The target is a bacterial CinA family protein.

Target sequence: MENTLGRLLIQKSLTIAVAESCTGGLIGHMITSVPGSSGYFMGGIISYSNQAKCGLLGVLPDTLRQYGAVSSKTAEEMAKGVREKFNTNIGVSVTGIAGPDGGSIEKPVGTVFMGIAADDKLLSLKYLFKGTREQVKQQAAEAAIENIRRYLNGDTFIPGI

Starting minibinder sequence: QVYIVLPADMNAEELFEFLKRFTGDEEEAQRLLDDFKASLSPEDAERFENEPLDGHIKIALRR

This is the structural model for those sequences.
Amino acid sequence: MENTLGRLLIQKSLTIAVAESCTGGLIGHMITSVPGSSGYFMGGIISYSNQAKCGLLGVLPDTLRQYGAVSSKTAEEMAKGVREKFNTNIGVSVTGIAGPDGGSIEKPVGTVFMGIAADDKLLSLKYLFKGTREQVKQQAAEAAIENIRRYLNGDTFIPGI
Amino acid sequence: QVYIVLPADMNAEELFEFLKRFTGDEEEAQRLLDDFKASLSPEDAERFENEPLDGHIKIALRR
Repeated sequence: MENTLGRLLIQKSLTIAVAESCTGGLIGHMITSVPGSSGYFMGGIISYSNQAKCGLLGVLPDTLRQYGAVSSKTAEEMAKGVREKFNTNIGVSVTGIAGPDGGSIEKPVGTVFMGIAADDKLLSLKYLFKGTREQVKQQAAEAAIENIRRYLNGDTFIPGI
Repeated sequence: QVYIVLPADMNAEELFEFLKRFTGDEEEAQRLLDDFKASLSPEDAERFENEPLDGHIKIALRR
């Protein structure tokens, strides 16, 4: 999947950057496993704290206060921020609760938001992944890569909640 | 804790120039580069002066 994404980005002459939280750098790791990925992957930021989200990615303090770090708005602002920070065509973000702790009734363990920022588009997607911490991280990273591919092809995204 | 992840298509000088642009602070960029080089084996650190490394570059920001 990351190889297919890479070929598509090269074909379209597009660049990406990623902002990761709950995936811990797994998205960047998967993308950089593809030889030649430096041609389209400009870099990423792994941010675990609200301070880093605000300071590096430009997430608004009011967004974190009103909606929390795991939310549509935070995912959108992270994607926009990383796109701007690396000056890329596309910014992608993932923020969520991989577990085993940190869940609530409203946002149980496995809750993940993804943001996509490009040209005149800013959107977010919401998922509830099942499994262990590592399984949630893996599913989230794979879904992020596949949703960028779907975005570029004009396909519908992976169904969420 | 915060990290930057970059493609491993840079040598030491190229990483330094990126870090200067990214941080806006040459002294901070030098500290980050030195810390990254210290995390490498002696062989990789020597190679990195002139050649890109394999994989990706991960830089811990802060603190």

Every structure and effect on binding described here is a computed prediction, presumably a sensible guess, and none has been measured.

What happens if the binder's first strand takes two mutations, valine 5 to glutamate and leucine 6 to phenylalanine? Val5 makes a backbone hydrogen bond with target Gly44 and rests against target Ile46, while Leu6 grazes target Met42, Gly43 and Phe86.

Result: The pair is predicted to diminish binding, so the starting design stays. The variant cannot be placed reliably on the target. Burying a charge beside Ile46 could be costly, though the larger residue at position 6 may also matter.

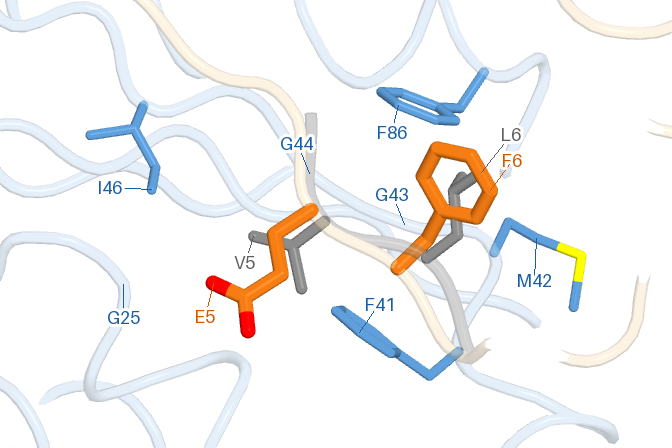
Valine 5 to glutamate and leucine 6 to phenylalanine near target Gly44, Ile46 and Phe86, with old side chains gray, new ones orange and target residues blue. The close-ups each come from a single predicted structure, whose polar contacts are dashed; some don't hold up in repeat predictions, and the text doesn't count them.

How does the binder respond to isoleucine 4 to leucine with arginine 63 to glutamine? Ile4, on the first strand, only brushes target Gly44, and Arg63, at the chain's end, has no lasting contact.

Result: The modelled interaction gets stronger, making this the best design so far. Leu4 settles against target Phe86 and Gln63 skims target Gln51 and Ala52, although binder Leu61 leaves target Leu56. Leucine's different branching may help it reach the aromatic ring, but either mutation could be responsible.

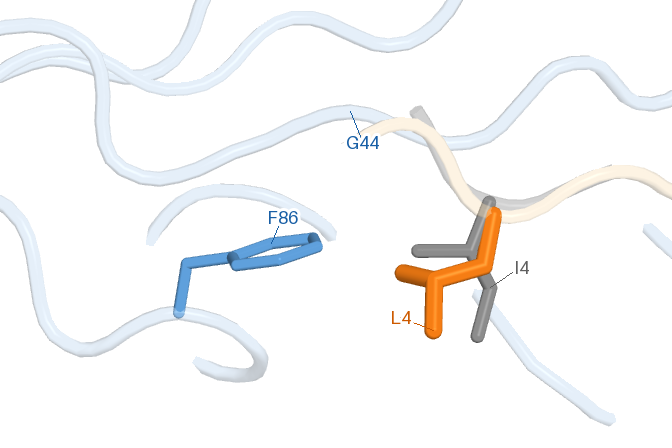
Isoleucine 4 to leucine, with target Gly44 and Phe86.

What about tyrosine 3 to aspartate together with leucine 4 to tyrosine? Binder Tyr3 lies against target Ile46 and pairs with its backbone, while Leu4 contacts target Phe86.

Result: This is predicted to be very damaging and is dropped. No dependable bound arrangement emerges. A short, charged aspartate probably covers Ile46 poorly, and tyrosine may crowd position 4.

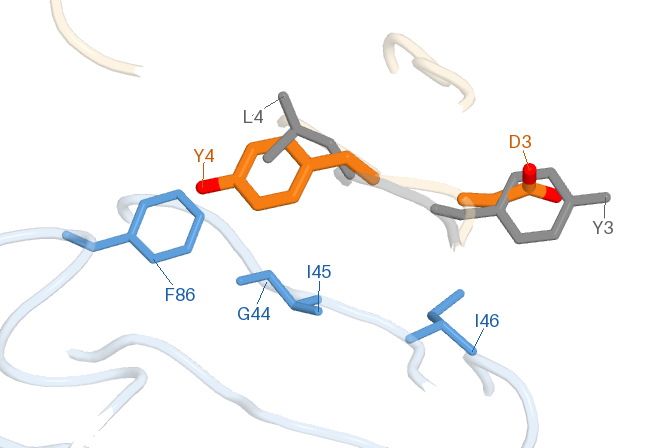
Tyrosine 3 to aspartate and leucine 4 to tyrosine, overlaid on the earlier design's pose beside target Ile45, Ile46 and Phe86.

How do tyrosine 3 to arginine and leucine 6 to valine fare? These replace the binder's ring on target Ile46 and its light contact with target Met42, Gly43 and Phe86.

Result: The variant is expected to be a much weaker binder and is set aside. Its placement is uncertain. Both charges at position 3 have now accompanied large losses, hinting that Ile46 prefers an uncharged partner, though neither was tried alone.

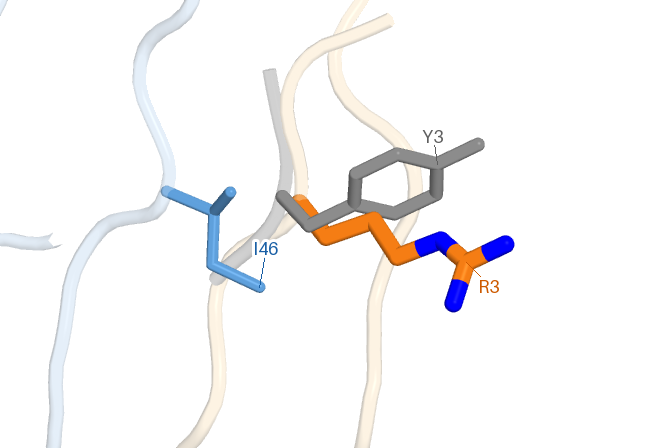
Tyrosine 3 to arginine, beside target Ile46.

What does phenylalanine 22 to glutamate do on its own? Phe22 sits in the binder's first helix and leans on target Lys85 and Phe86.

Result: It is predicted to impair binding severely, so Phe22 stays. Although glutamate might seem a natural partner for lysine, no convincing complex forms. The patch more likely needs a nonpolar surface against the ring of Phe86 and the hydrocarbon stem of Lys85.

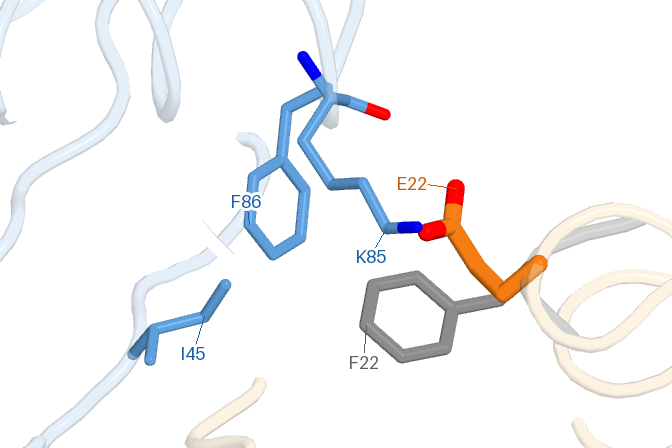
Phenylalanine 22 to glutamate, overlaid on the earlier design's pose near target Ile45, Lys85 and Phe86.

What follows from valine 5 to isoleucine? This adds one carbon to the binder residue that touches target Ile46 and hydrogen-bonds to target Gly44.

Result: The mutation is predicted to boost binding and is carried forward. Ile5 keeps the backbone bond and now nestles against target Gly28 and Gly44. Glycines have no side chain, so they probably leave a shallow hollow that isoleucine fills more fully than valine.

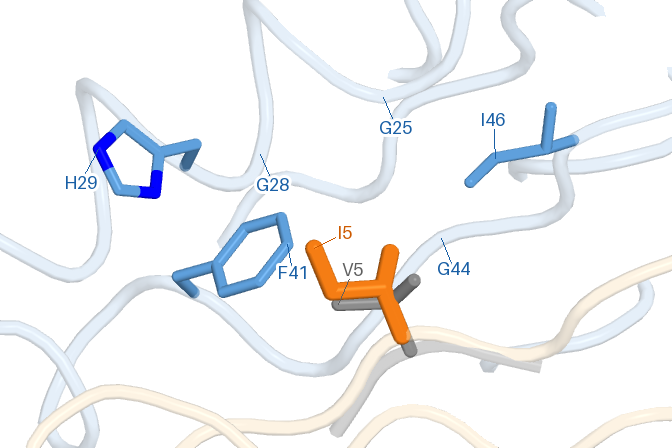
Valine 5 to isoleucine, among target Gly28, Phe41, Gly44 and Ile46.

Where do glutamine 1 to histidine and lysine 58 to tyrosine lead? Binder Gln1 lightly touches target Ile46, Ser47 and Tyr48, and Lys58, on the second strand, just reaches target Gly24 and Ile46.

Result: The pair is predicted to be tolerated, with no clear gain, and is not kept. His1 grazes target Ile46 and Tyr48, and Tyr58 grazes target His29. Binder Pro7 gains contact with target Met42 while Leu4 loses target Phe86, changes that may offset each other.

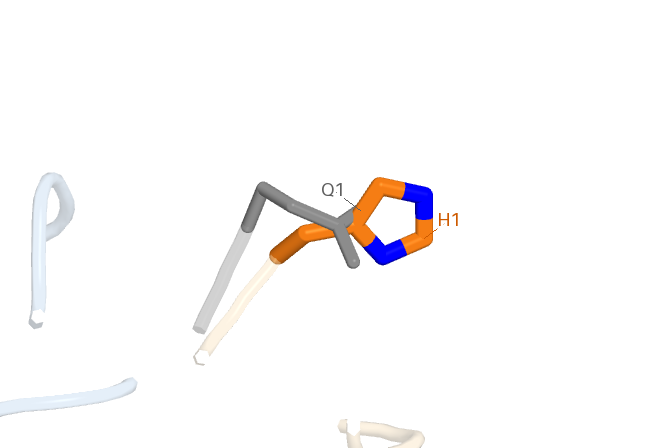
Glutamine 1 to histidine, with no target residue near enough to draw.

What is the effect of leucine 4 to phenylalanine plus glycine 55 to alanine? In the best design so far, Leu4 meets target Phe86, and the loop residue Gly55 brushes target Thr32.

Result: The modelled interaction gets far weaker, and both mutations are discarded. Without a trustworthy pose, the cause is unclear. A ring may fit position 4 badly, or the loop may need a backbone shape that glycine adopts more easily.

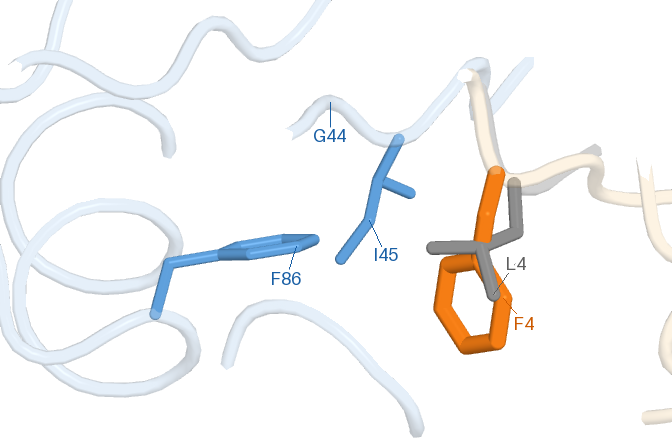
Leucine 4 to phenylalanine, with target Gly44, Ile45 and Phe86.

What if lysine 58 to tyrosine returns, this time with histidine 56 to proline? His56, in a binder loop, lies against target His29 and Thr32 and hydrogen-bonds to the latter. Lys58 has only glancing contact with target Gly24 and Ile46.

Result: This combination is predicted to improve binding and becomes the best design so far. Pro56 rests on Thr32 without the hydrogen bond, and Tyr58 skims His29. Binder Leu6 and Pro7 gain packing against target Phe86 and Met42 respectively, while binder Val2, Tyr3 and Leu4 lose theirs against target Ala52, Tyr48 and Phe86. Proline may stiffen the loop and subtly reseat the binder, but its effect cannot be separated from that of Tyr58.

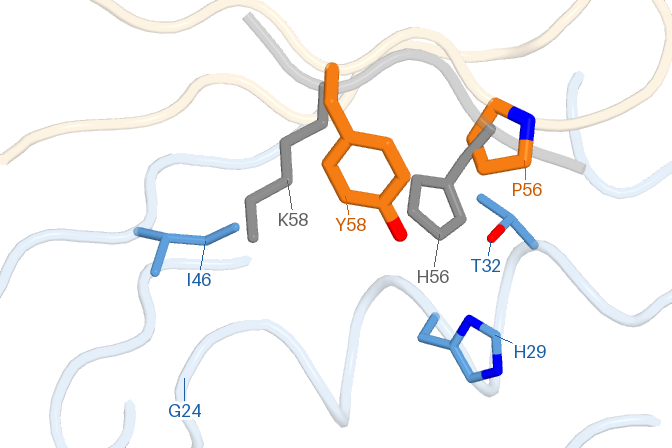
Histidine 56 to proline and lysine 58 to tyrosine, near target Gly24, His29, Thr32 and Ile46.

How do alanine 8 to glycine and phenylalanine 36 to tyrosine play out? Ala8 is in a binder loop and Phe36 in the second helix, and neither consistently touches the target.

Result: The pair is predicted to be advantageous, and both are kept. The new residues make no steady contact either, so the interface contacts do not explain the gain.

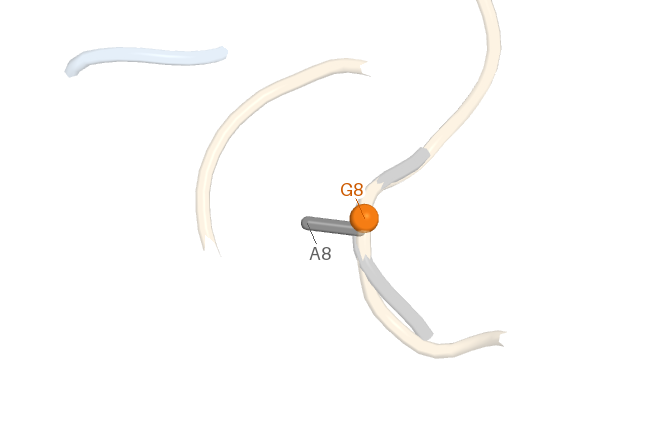
Alanine 8 to glycine, with no target residue within drawing range.

What comes of glutamine 1 to tyrosine with isoleucine 5 to tryptophan? Binder Gln1 grazes target Ile46 and Ser47. Ile5 now sits among target Gly28, Phe41, Gly44 and Ile46, still bonded to the Gly44 backbone.

Result: A far weaker binder is expected, and the variant is rejected. It finds no well-defined position on the target. Tryptophan is plausibly too large for the hollow, though Tyr1 cannot be ruled out.

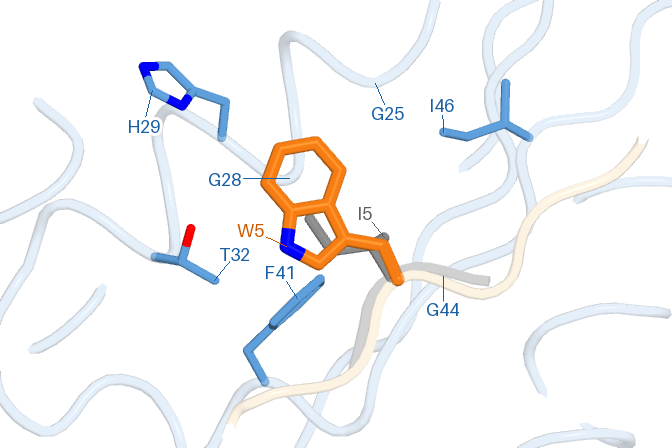
Isoleucine 5 to tryptophan, among target Gly28, Phe41, Gly44 and Ile46.

How does threonine 23 to valine affect the design? Thr23 follows Phe22 in the binder's first helix and has no regular target partner.

Result: Predicted binding is essentially unchanged, and Thr23 remains. Val23 also stays off the target, which probably explains why trading a hydroxyl for a methyl matters little.

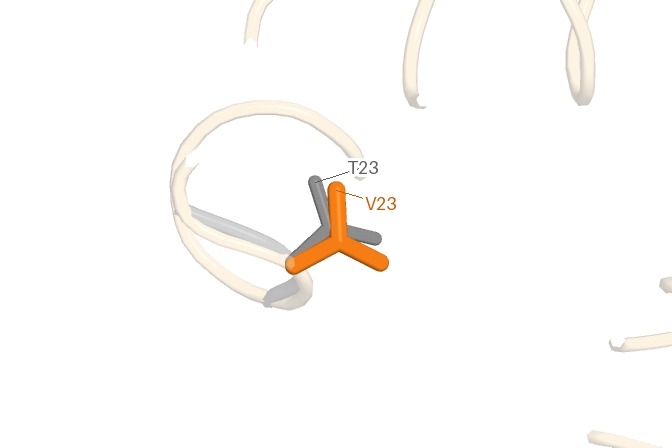
Threonine 23 to valine, with no target residue close enough to show.

What happens with glycine 24 to aspartate and lysine 37 to isoleucine? The binder's Gly24 lies in a loop and its Lys37 in the second helix, both without stable target contacts.

Result: These are predicted to be tolerated but bring no benefit, so they are left behind. Neither new residue engages the target, and the shift in charge is presumably too remote to count.

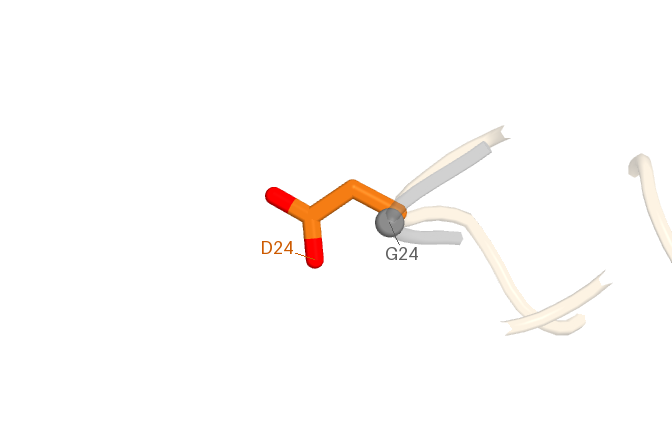
Binder glycine 24 to aspartate, with no target residue near enough to appear.

What do tyrosine 3 to histidine and isoleucine 5 to alanine do together? Binder Tyr3 covers target Ile46, Ile5 fills the hollow by target Gly28 and Phe41, and both make backbone hydrogen bonds to the target strand.

Result: They are predicted to diminish binding sharply and are not adopted. Both backbone bonds survive and His3 still lies on Ile46, but Ala5 loses all of isoleucine's packing, and binder Val2 comes away from target Ser47. Backbone pairing alone seems insufficient. The emptied hollow is a likely cause, although histidine may contribute.

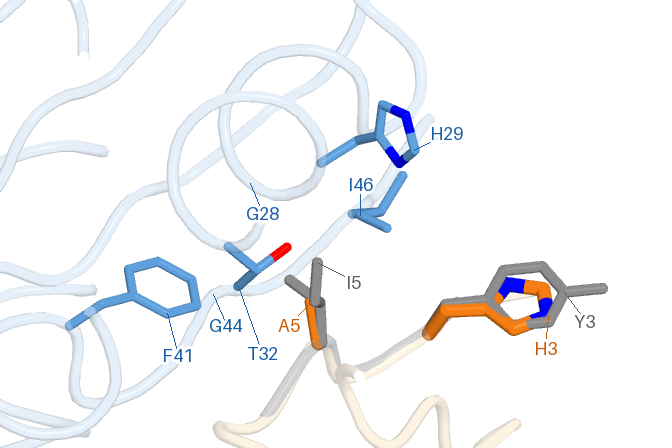
Isoleucine 5 to alanine and tyrosine 3 to histidine, with target Gly28, Phe41, Gly44 and Ile46.

How does a round combining tyrosine 3 to glutamate and phenylalanine 22 to histidine turn out? Binder Tyr3 pairs with and covers target Ile46, while Phe22 contacts target Lys85 and Phe86.

Result: The modelled interaction gets much weaker, and the best design so far stands. The binder adopts a different pose, with Glu3 bonded to the backbone of target Lys126, and His22 against target Tyr151 and bonded to the backbone of target Thr156. Making two aromatic anchors more polar probably removes much of what favored the original pose.

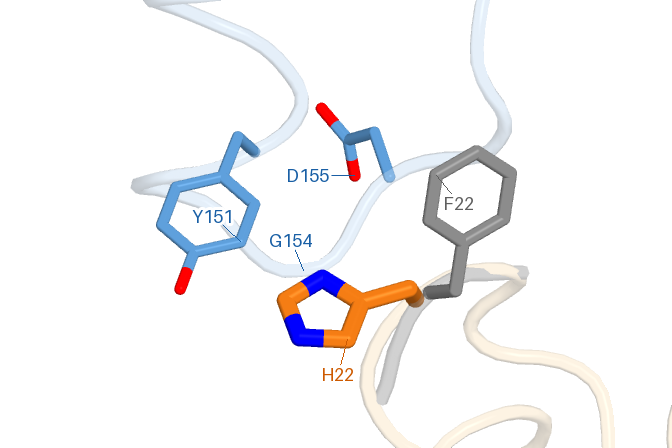
Phenylalanine 22 to histidine, with the old binder overlaid on the new pose near target Tyr151, Gly154 and Asp155.

What about proline 7 to methionine and proline 56 to glutamate? Both are in binder loops, Pro7 against target Ser38 and Met42 and Pro56 against target Thr32.

Result: The pair is predicted to be highly damaging, so both prolines stay. The variant has no reliable docked position. The rings may provide both snug contacts and loop rigidity, but this round cannot tell which proline matters more.

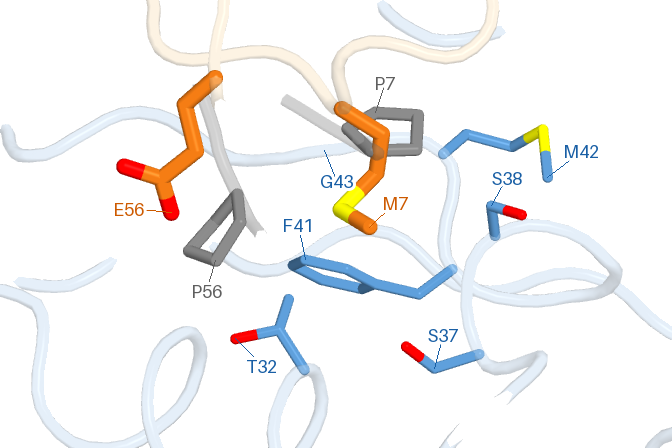
Proline 7 to methionine and proline 56 to glutamate, near target Thr32, Ser38 and Met42.

What does the single mutation phenylalanine 22 to alanine do? It puts a methyl group in place of the binder side chain lying on target Lys85 and Phe86.

Result: It is predicted to impair binding greatly and is dropped. Ala22 makes no lasting target contact, and binder Val2 loses target Ser47. Since alanine adds no charge, loss of the large ring is the simplest explanation for both this result and the earlier one with glutamate.

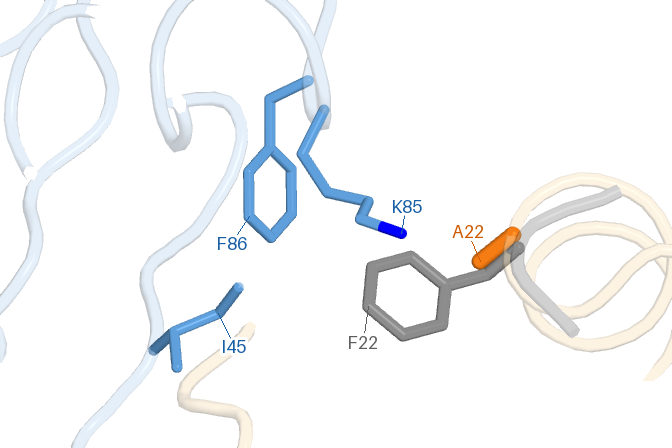
Phenylalanine 22 to alanine, beside target Ile45, Lys85 and Phe86.

How do leucine 4 to phenylalanine and isoleucine 5 to leucine fare? Binder Leu4 now only brushes target Gly44 and Ile45, while Ile5 contacts target Gly28, Phe41, Gly44 and Ile46.

Result: The variant is expected to be a much weaker binder and is not kept. Phe4 presses on Ile45, and Leu5 keeps the backbone bond while touching target Gly25, Gly28, Phe41 and Ile46. Binder Val2 loses target Ser47, but the contacts hardly explain so large a drop. Every variant with a ring at position 4 has fared badly, though always alongside another mutation.

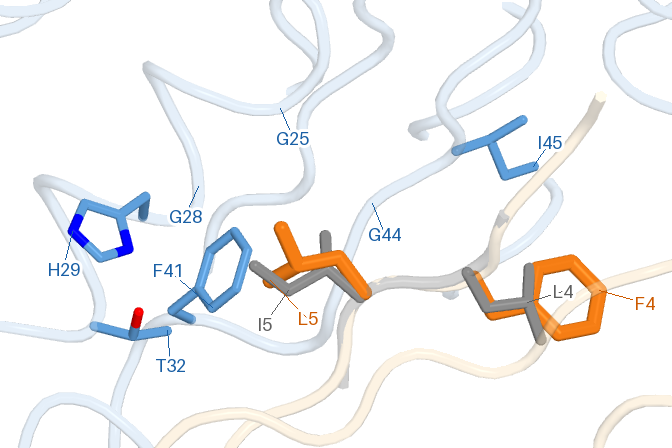
Isoleucine 5 to leucine and leucine 4 to phenylalanine, with target Gly25, Gly28, Phe41 and Ile45.

The best design overall comes from round 10. It differs from the start by Leu4, Ile5, Gly8, Tyr36, Pro56, Tyr58 and Gln63, has a confidently modelled interface, and is expected to be a far stronger binder than the starting design.

Final sequence: QVYLILPGDMNAEELFEFLKRFTGDEEEAQRLLDDYKASLSPEDAERFENEPLDGPIYIALRQ

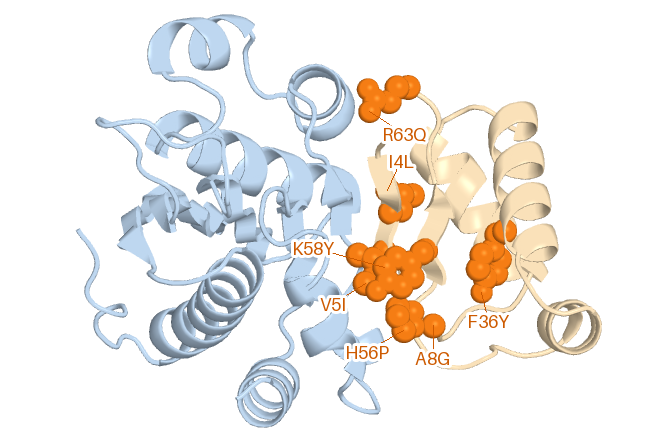
The whole final complex, with the target pale blue, the binder pale orange and side chains that differ from the start as orange spheres.

For this target, the predictions favor a binder strand that pairs with the target's own, with backbone hydrogen bonds from binder positions 3 and 5 to target Ile46 and Gly44. Position 5 does best with a medium-sized, branched hydrophobic side chain, isoleucine outdoing valine, and position 3 with tyrosine over Ile46. The other anchor is a large nonpolar ring at binder position 22 against target Lys85 and Phe86, with binder Phe18 and Leu6 also gathered around Phe86. At the edges, the favored design sets Val2 against target Ser47 and Leu56, Pro7 and Asp9 against target Ser38, and Pro56 against target Thr32.

The predictions most clearly disfavor a small or charged residue at position 22. On the less certain evidence of paired mutations, they also disfavor charge at positions 3 and 5, a tiny or very bulky residue at 5, an aromatic ring at 4, and replacing both contacting prolines. Positions away from the interface appear more forgiving, and changes there can bring predicted gains that contacts alone would not suggest.